Mutations in a nanobody directed at a HigB family toxin from Deinococcus

The target was a HigB family toxin of a type II toxin-antitoxin system from Deinococcus, and the binder was a nanobody. Residues are numbered sequentially along each chain.

Target sequence: MGQRAAVSCRVFISSLPFMRSSHRLSRAMNVITSATLRRVQDEYPDAADALEDWHTIVRRTTFGTFADIRDTFATASWVGPDYVIFNIRGNHYRLITRVNFPYQSFFLKHFLTHADYDHWQP

Starting nanobody sequence: QVQLVQSGGGLVQAGGSLRLSCAASVRDFRVPIMGWYRQAPGKQRELVADITNNGNTEYADSGKGRFTISRDNAKNTVYLQMNRLKPEDTAVYYCHAIVVGDDQFSAWGQGTQVTVSS

In silico complex, binder last:
């Protein structure tokens, strides 16, 4: 479950809590699923540390929009309608996700080499 | 490139206090997470505390209530205030940062010895 101006429509009003003391908010992103991430780390041991660092950042960070994602991950790419692509290990790999801001989730879709990404179609 | 330069540490008697500092020397990088790990002889390196650039903190149980992490984003500097120190806090303390440039990676400080005498 997610949560934040100038334009009212950017908020998917999925129960934006007022002044919360509850830390259940998990305003930071969930990764769907952790098991999938672990499988990718096992299959690509040379990317495991970079993926772990990526995971640590997203599980500790609130992103309300793609611009927020780019503020942290300057090389992240948006591919409509809701794909976000991250660099892992410099230019070696691309982590392809779908994002849902109301649910504060990244859904892991593909992990591709740079070469395979050049041919990827959403 | 990224360098983490630590200061602080040393010998202190039980019940005393120390403040550790760590400055990240960065250009064209973001540093969403900074923190402190420690490693005692014969043990694995363990998280002590970390803090996001938005000020969200996590603490290991071993230092909760005695240790306070803080950060100055303008200086990319993280601080660990350690109060009511105990002999079991004796360890090498390492500054840690997760750094984002073209991708994301961990950077580590050189380590500083903290020794708490009884």
């Amino acid at each position: 479950m997610g949560q934040r101006a100038a334009v009212s429509c950017r908020v998917f009003i999925s129960s934006l809590p007022f002044m919360r003391s509850s830390h259940r908010l998990s305003r930071a992103m969930n990764v769907i699923t952790s098991a999938t991430l672990r499988r990718v780390q096992d299959e690509y041991p040379d990317a495991a540390d970079a993926l772990e660092d990526w995971h640590t950042i997203v599980r500790r960070t609130t992103f309300g929009t793609f611009a927020d994602i780019r503020d942290t991950f300057a090389t992240a790419s948006w591919v409509g309608p809701d794909y976000v692509i991250f660099n892992i290990r410099g230019n070696h790999y691309r982590l392809i996700t779908r994002v849902n801001f109301p649910y504060q989730s990244f859904f892991l879709k593909h992990f591709l080499t740079h070469a395979d990404y050049d041919h990827w179609q959403p | 490139q990224v360098q983490l330069v630590q200061s602080g540490g040393g010998l202190v008697q039980a019940g005393g206090s120390l403040r550790l500092s760590c400055a990240a020397s960065v250009r064209d990088f973001r540093v969403p997470i900074m923190g402190w790990y420690r490693q005692a002889p014969g043990k694995q390196r363990e998280l002590v505390a970390d803090i996001t650039n938005n000020g969200n903190t996590e603490y290991a149980d071993s230092g909760k209530g005695r240790f306070t992490i803080s950060r100055d984003n303008a200086k990319n500097t993280v601080y660990l205030q350690m109060n009511r120190l105990k002999p079991e806090d004796t360890a090498v303390y390492y500054c840690h940062a997760i750094v984002v440039g073209d991708d994301q990676f961990s950077a580590w400080g050189q380590g500083t010895q903290v020794t708490v005498s009884s």

Everything reported here is computed: the structures are models, and each outcome comes from a structure prediction model's score for the interface, not from a binding assay.

1. The first candidate carried two CDR2 mutations, D50F and T57D, in the starting design. Binder D50 formed a salt bridge with target R60, while T57 made only marginal contact with the same arginine. The pair was expected to reduce affinity by a large margin, so the starting design remained the running best. F50 still packed against R60 but could not pair with its charge, and D57 found no stable partner. Nearby, the N56 side chain now bonded to the backbone of R60, replacing a bond made by N56's own backbone. Loss of the salt bridge probably contributed, though the two mutations were not separated.

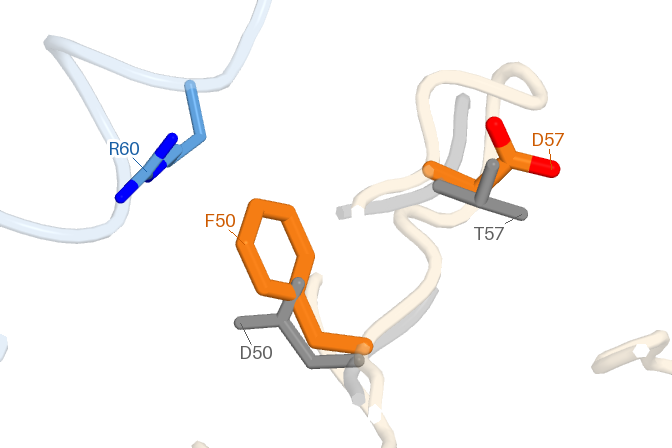
Close-up of D50F and T57D, with the old side chains in gray, the new ones in orange and target residue R60 in blue. These views use one predicted model apiece and draw its polar contacts as dashes; only those that persist from model to model count as bonds in the text.

2. The next candidate carried N56S, also in CDR2. The backbone of binder N56 hydrogen-bonded to target R60, and its side chain had no listed contact of its own. By the score, the candidate was superior to the running best and replaced it. S56 kept the same backbone hydrogen bond, so the contacts do not explain the gain. They show only that the smaller polar side chain was compatible with that bond.

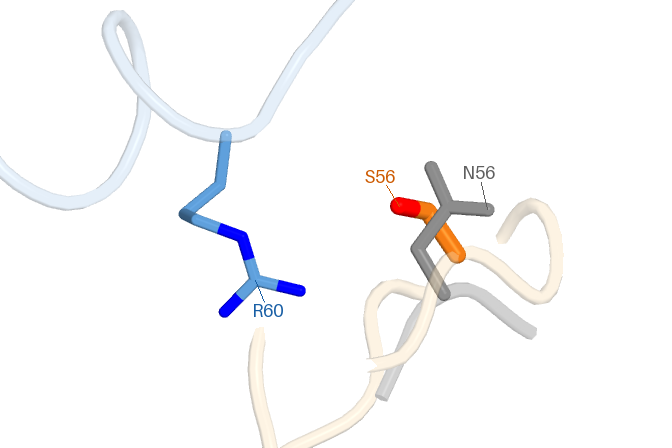
Close-up of N56S beside target residue R60.

3. P32N in CDR1 and T57I in CDR2 were then introduced together. Binder P32 packed against target I57, and T57 sat at the edge of R60. The model rated this candidate more likely to bind, and both mutations were carried forward. N32 still packed against I57, and I57 of the binder touched R60 as lightly as the threonine had. Elsewhere, binder R30 gave up its packing on target D71 and T72 and gained a side-chain hydrogen bond to the backbone of T72. That new bond may have helped, but the improvement belongs to the pair and cannot be assigned to either mutation.

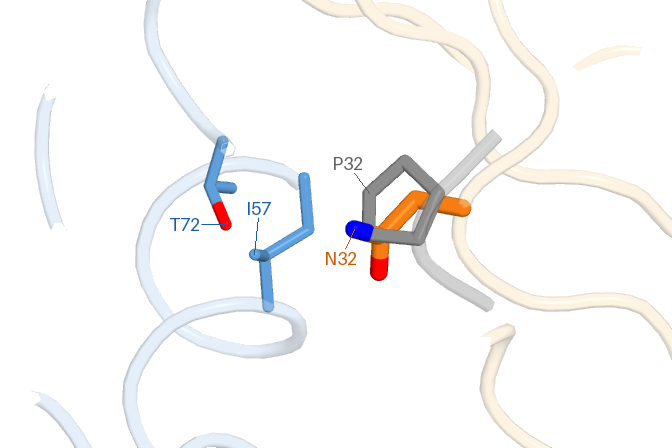
Close-up of P32N with target residues I57 and T72.

4. This candidate combined I33Y in CDR1 with S106K in CDR3. Binder I33 packed against target T56, I57 and R60. S106 made two hydrogen bonds to D53, one from its backbone and one from its side chain. Together the mutations were expected to reduce affinity severely, and the running best was retained. Neither Y33 nor K106 was placed reliably by the model, so the new contacts offer no explanation, and the pair alone does not show which mutation did the damage.

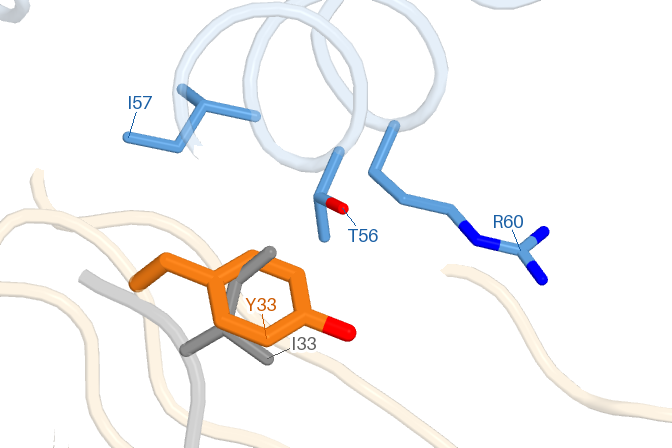
Close-up of I33Y with target residues T56, I57 and R60.

5. E58R reversed the charge of a CDR2 residue. Binder E58 formed salt bridges with target R59 and R60 and also packed against R60. The candidate was inferior by the score and was not adopted. R58 placed a positive charge close to the two target arginines. Repulsion between like charges, along with the lost salt bridges, is a plausible reason.

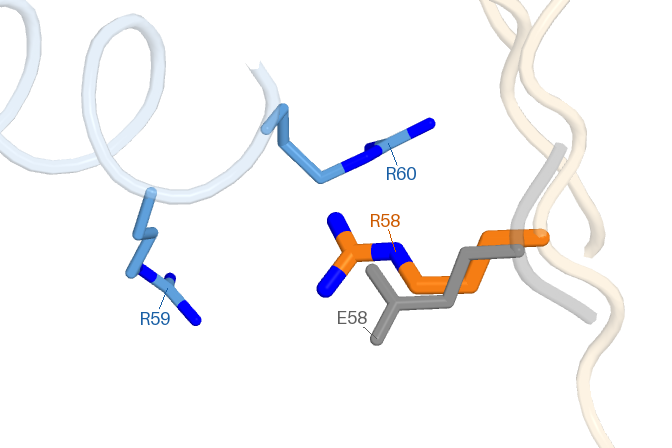
Close-up of E58R with target residues R59 and R60.

6. F105M replaced an aromatic CDR3 residue with a flexible, nonpolar one. Binder F105 only grazed target D53. The model predicted essentially no change in affinity, and the mutation was not kept. M105 touched D53 just as lightly, while neighboring V100 lost its packing on target F73. The small role of residue 105 at the interface probably explains why the exchange mattered so little.

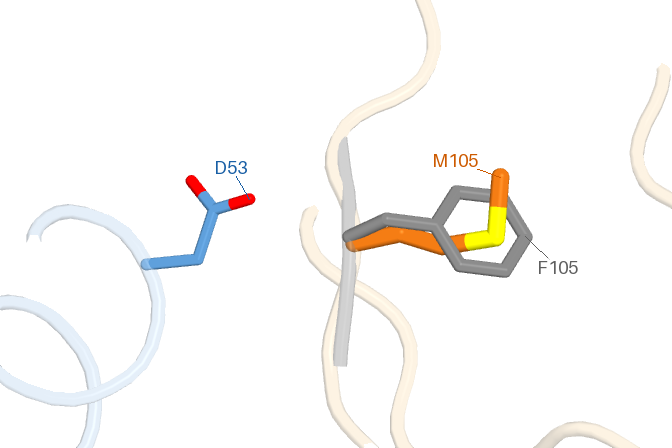
Close-up of F105M with target residue D53.

7. I33L tested a side chain of the same size and polarity in CDR1. Binder I33 packed against target T56, I57 and R60. The candidate scored level with the running best, which stayed in place. L33 had weaker contacts, touching T56 and R60 only lightly and no longer packing on I57. The similar nonpolar character of the two residues may account for the even result, although the thinner contacts might have suggested a loss.

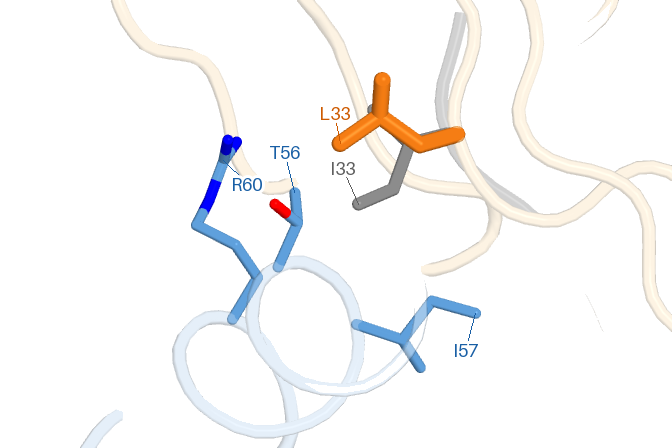
Close-up of I33L with target residues T56, I57 and R60.

8. S106K was next tried alone. Binder S106 held target D53 through both its backbone and its side chain. The model judged the candidate much less likely to bind, and S106 was retained. K106 preserved the backbone hydrogen bond but not the side-chain one. In CDR1, R30 lost its bond to the backbone of T72 and I33 lost its packing on R60. Lysine's positive charge might have been expected to suit the negative D53, yet it did not compensate. The much longer side chain was probably a poor fit at this position.

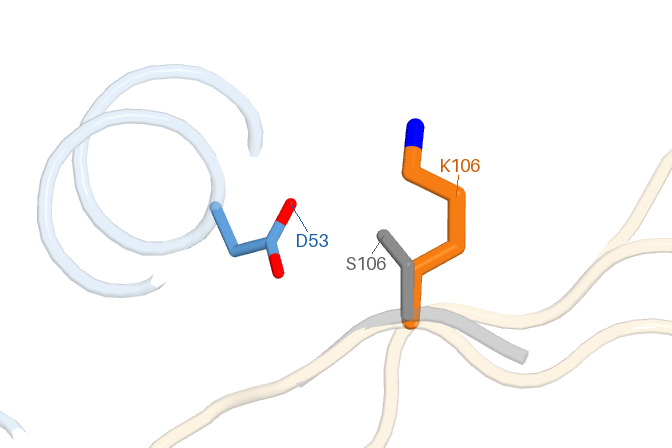
Close-up of S106K with target residue D53.

9. S106H placed a ring at the same CDR3 position, where the serine made its two hydrogen bonds to target D53. A large reduction in affinity was expected, and the running best was unchanged. The model gave no reliable placement for H106, so its contacts cannot be described. As with lysine, the greater bulk of the side chain is a likely cause.

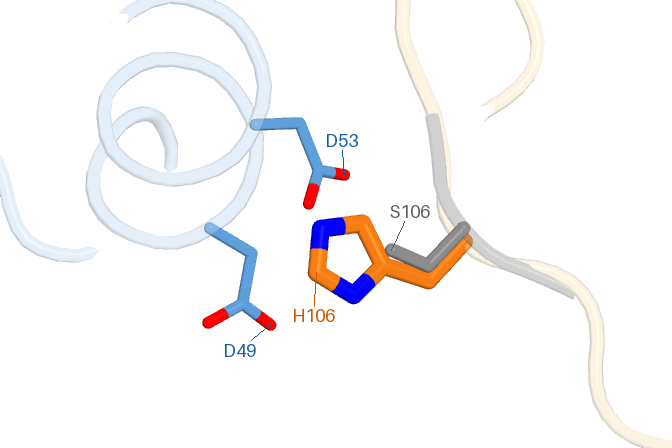
Close-up of S106H, laid onto the earlier design's pose, with target residues D49 and D53.

10. E58D shortened the CDR2 side chain while keeping its negative charge. Binder E58 made salt bridges with target R59 and R60 and packed against R60. By the score, the two designs were practically equal, and E58 was kept. D58 only skimmed R60 and formed neither salt bridge. The retained negative charge near two arginines may have offset part of that loss.

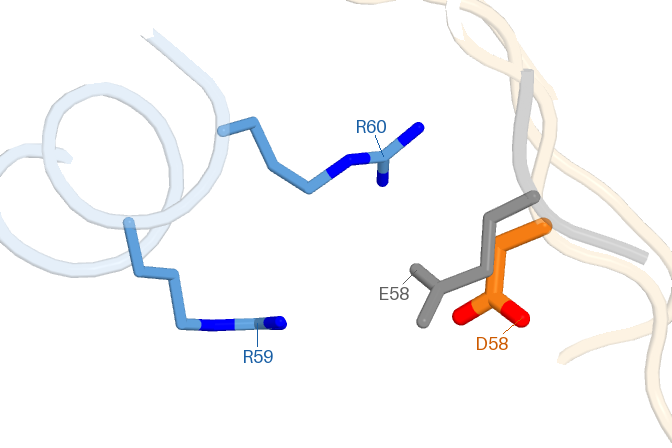
Close-up of E58D with target residues R59 and R60.

11. Two CDR3 mutations, I98L and D103E, were made together. Binder I98 packed against target D53, T56 and I57. D103 packed on G90 and used its side chain to hydrogen-bond to the G90 backbone. The candidate was less likely to bind, by the model, and neither mutation was adopted. L98 reproduced the contacts of I98, whereas E103 barely reached G90 and lost the hydrogen bond. Packing by I33 on I57, V100 on F73 and Q104 on W54 also disappeared. The lost bond at position 103 is a reasonable suspect, but the two mutations were never separated.

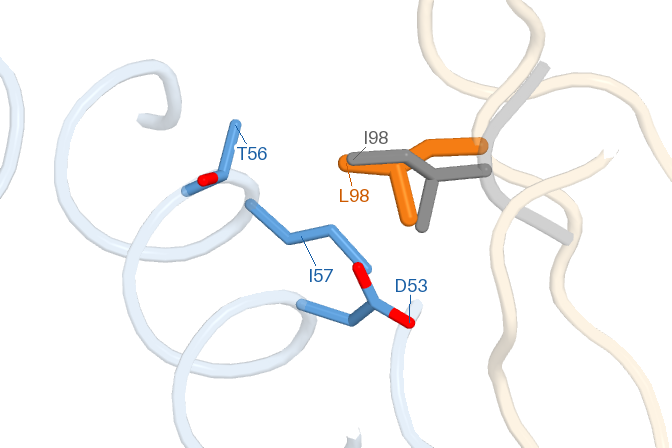
Close-up of I98L with target residues D53, T56 and I57.

12. Q104I exchanged a polar CDR3 side chain for a nonpolar one. Binder Q104 packed against target D53, W54, I57 and F73, and its side chain hydrogen-bonded to the backbone of N87. The mutation was expected to enhance affinity, and the candidate became the running best. I104 kept its packing on D53, W54 and F73 but gave up I57 and the bond to N87. R30 also lost its hydrogen bond to the backbone of T72. A nonpolar side chain probably suited the aromatic surfaces of W54 and F73 well enough to outweigh these losses.

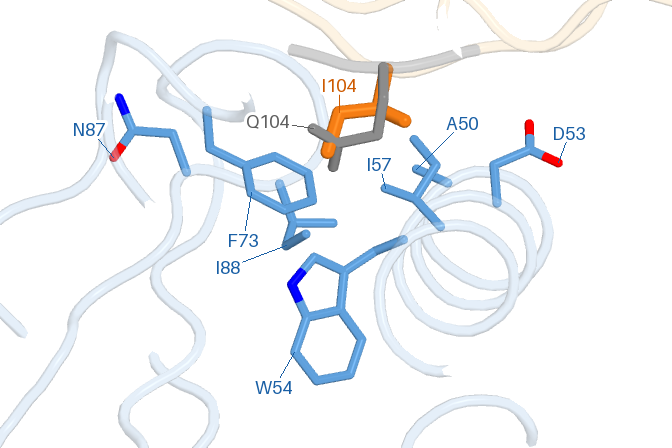
Close-up of Q104I with target residues A50, D53, W54, I57, F73, N87 and I88.

13. E58R was repeated in the new running best. There, binder E58 packed against target R60 and formed a salt bridge with it. This time the score barely distinguished the candidate from its parent, and E58 stayed. R58 again lay close to the like-charged R59 and R60, but it also packed against R60. That packing may have offset the repulsion, so the cost of this charge reversal appeared to depend on the rest of the design.

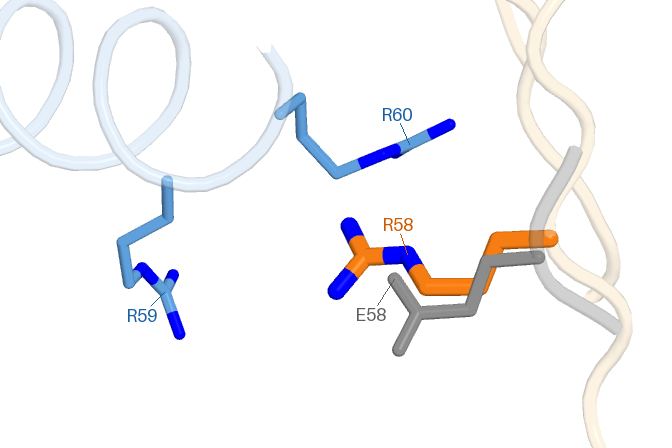
Close-up of E58R in the later design, with target residues R59 and R60.

14. I104F enlarged the nonpolar side chain introduced at position 104. Binder I104 packed against target D53, W54 and F73. No meaningful change in affinity was predicted, and I104 was kept. F104 held those three contacts and added I57. In exchange, V100 lost its packing on F73, and D103 lost both its packing on R89 and its hydrogen bond to the backbone of G90. Aromatic and aliphatic side chains thus both seemed acceptable here, with the extra contact perhaps offset by losses nearby.

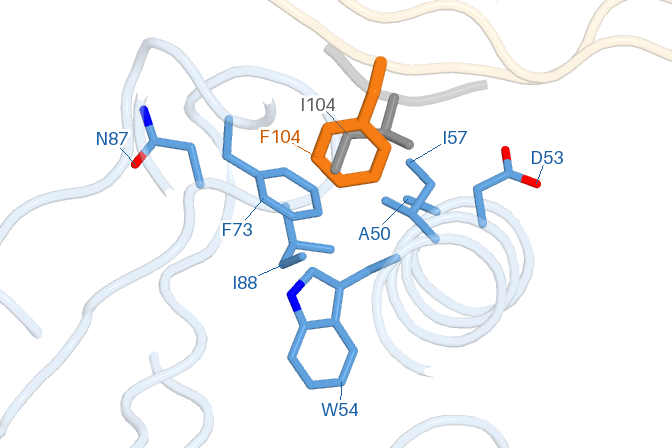
Close-up of I104F with target residues A50, D53, W54, I57, F73, N87 and I88.

15. N32I in CDR1 was paired with I98M in CDR3. Binder N32 packed against target I57, and I98 packed against D53, T56 and I57. The candidate was far inferior by the score, and both mutations were dropped. Yet I32 kept I57 and added T72, M98 kept all three of its partners, and R30 gained packing on D71. The contacts therefore do not explain the result, nor does the pairing show which mutation was responsible.

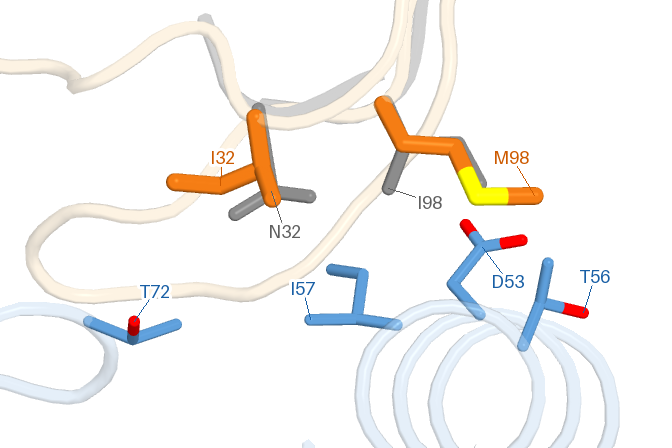
Close-up of N32I and I98M with target residues D53, T56, I57 and T72.

16. E58Y replaced the charged CDR2 side chain with an aromatic one. Binder E58 packed against target R60 and formed a salt bridge with it. The model placed the candidate on a par with the running best, and E58 was retained. Y58 made only slight contact with R60. Removing the negative charge without adding a positive one had little predicted effect in this design, which suggests that the salt bridge at position 58 was not essential.

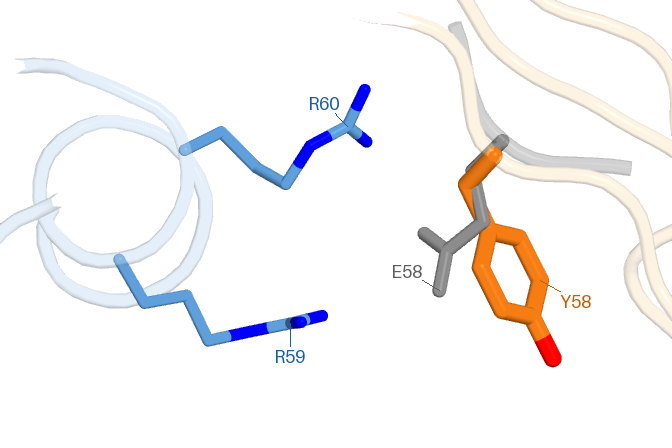
Close-up of E58Y with target residues R59 and R60.

17. N32W in CDR1 was combined with S106N in CDR3. Binder N32 packed against target I57, while S106 made its backbone and side-chain hydrogen bonds to D53. Affinity was expected to fall sharply, and the running best was left unaltered. Neither W32 nor N106 had a reliable modelled position, so no contact-based reason can be given. The separate effects of the two mutations also remain unknown.

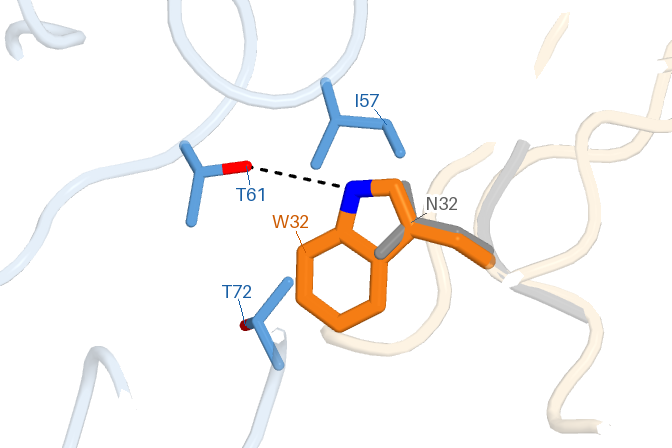
Close-up of N32W with target residues I57, T61 and T72.

18. D50V replaced a charged CDR2 residue with a small nonpolar one. Binder D50 formed a salt bridge with target R60. The candidate was less likely to bind, by the model, and D50 was kept. V50 packed against R60 but could not provide the opposite charge, and the backbone hydrogen bond from S56 to R60 was lost as well. Packing alone apparently did not replace the charge pairing.

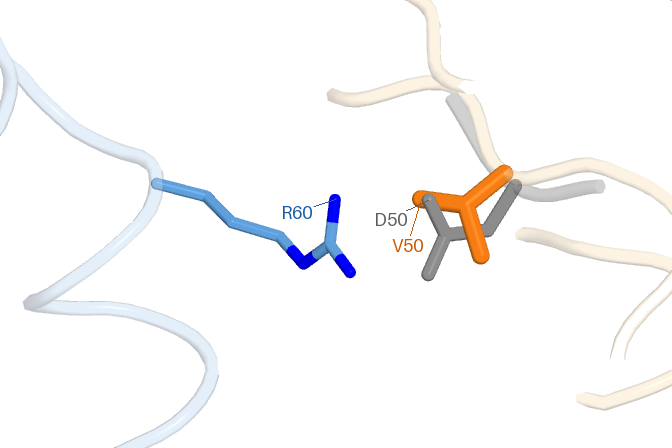
Close-up of D50V with target residue R60.

The overall best design was the one reached with Q104I. It combined P32N, N56S, T57I and Q104I, and was predicted to be far superior to the starting nanobody.

Final nanobody sequence: QVQLVQSGGGLVQAGGSLRLSCAASVRDFRVNIMGWYRQAPGKQRELVADITNNGSIEYADSGKGRFTISRDNAKNTVYLQMNRLKPEDTAVYYCHAIVVGDDIFSAWGQGTQVTVSS

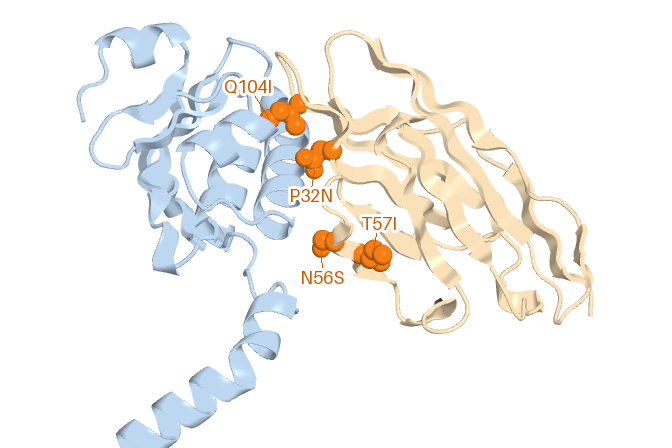
The whole final complex, with the target in pale blue, the binder in pale orange and the side chains that differ from the start shown as orange spheres.

What the predictions favor against this target is a negative charge facing R60, a compact polar group at D53 and nonpolar packing around W54 and F73. Binder D50 was the clearest charged position: V50 packed on R60 yet scored worse, and F50 was far worse alongside a second mutation. Position 58 was more forgiving. Aspartate and tyrosine scored about the same as glutamate, while arginine was worse in one design and neutral in a later one, so a positive charge there carries some risk. At position 56, serine was preferred to asparagine for reasons the contacts do not reveal.

At position 106, the predictions favor serine, which can bond to D53 through both backbone and side chain. Lysine and histidine were each strongly unfavorable alone; asparagine was tested only together with N32W, so its own effect is uncertain. Position 104 favors a nonpolar side chain against W54 and F73, with isoleucine and phenylalanine scoring about equally. Position 33 accepted either isoleucine or leucine, but tyrosine was tested only with the damaging S106K. Position 105 tolerated methionine in place of phenylalanine.

Evidence is weaker where mutations came only in pairs. Asparagine at 32 and isoleucine at 57 improved the score together, while isoleucine or tryptophan at 32 appeared only in poor pairs. Keeping I98 and D103 is the cautious choice, since their replacements were likewise never tested alone. Overall, the predictions favor preserving D50 and S106, filling position 104 with a nonpolar side chain, and avoiding bulky replacements beside D53.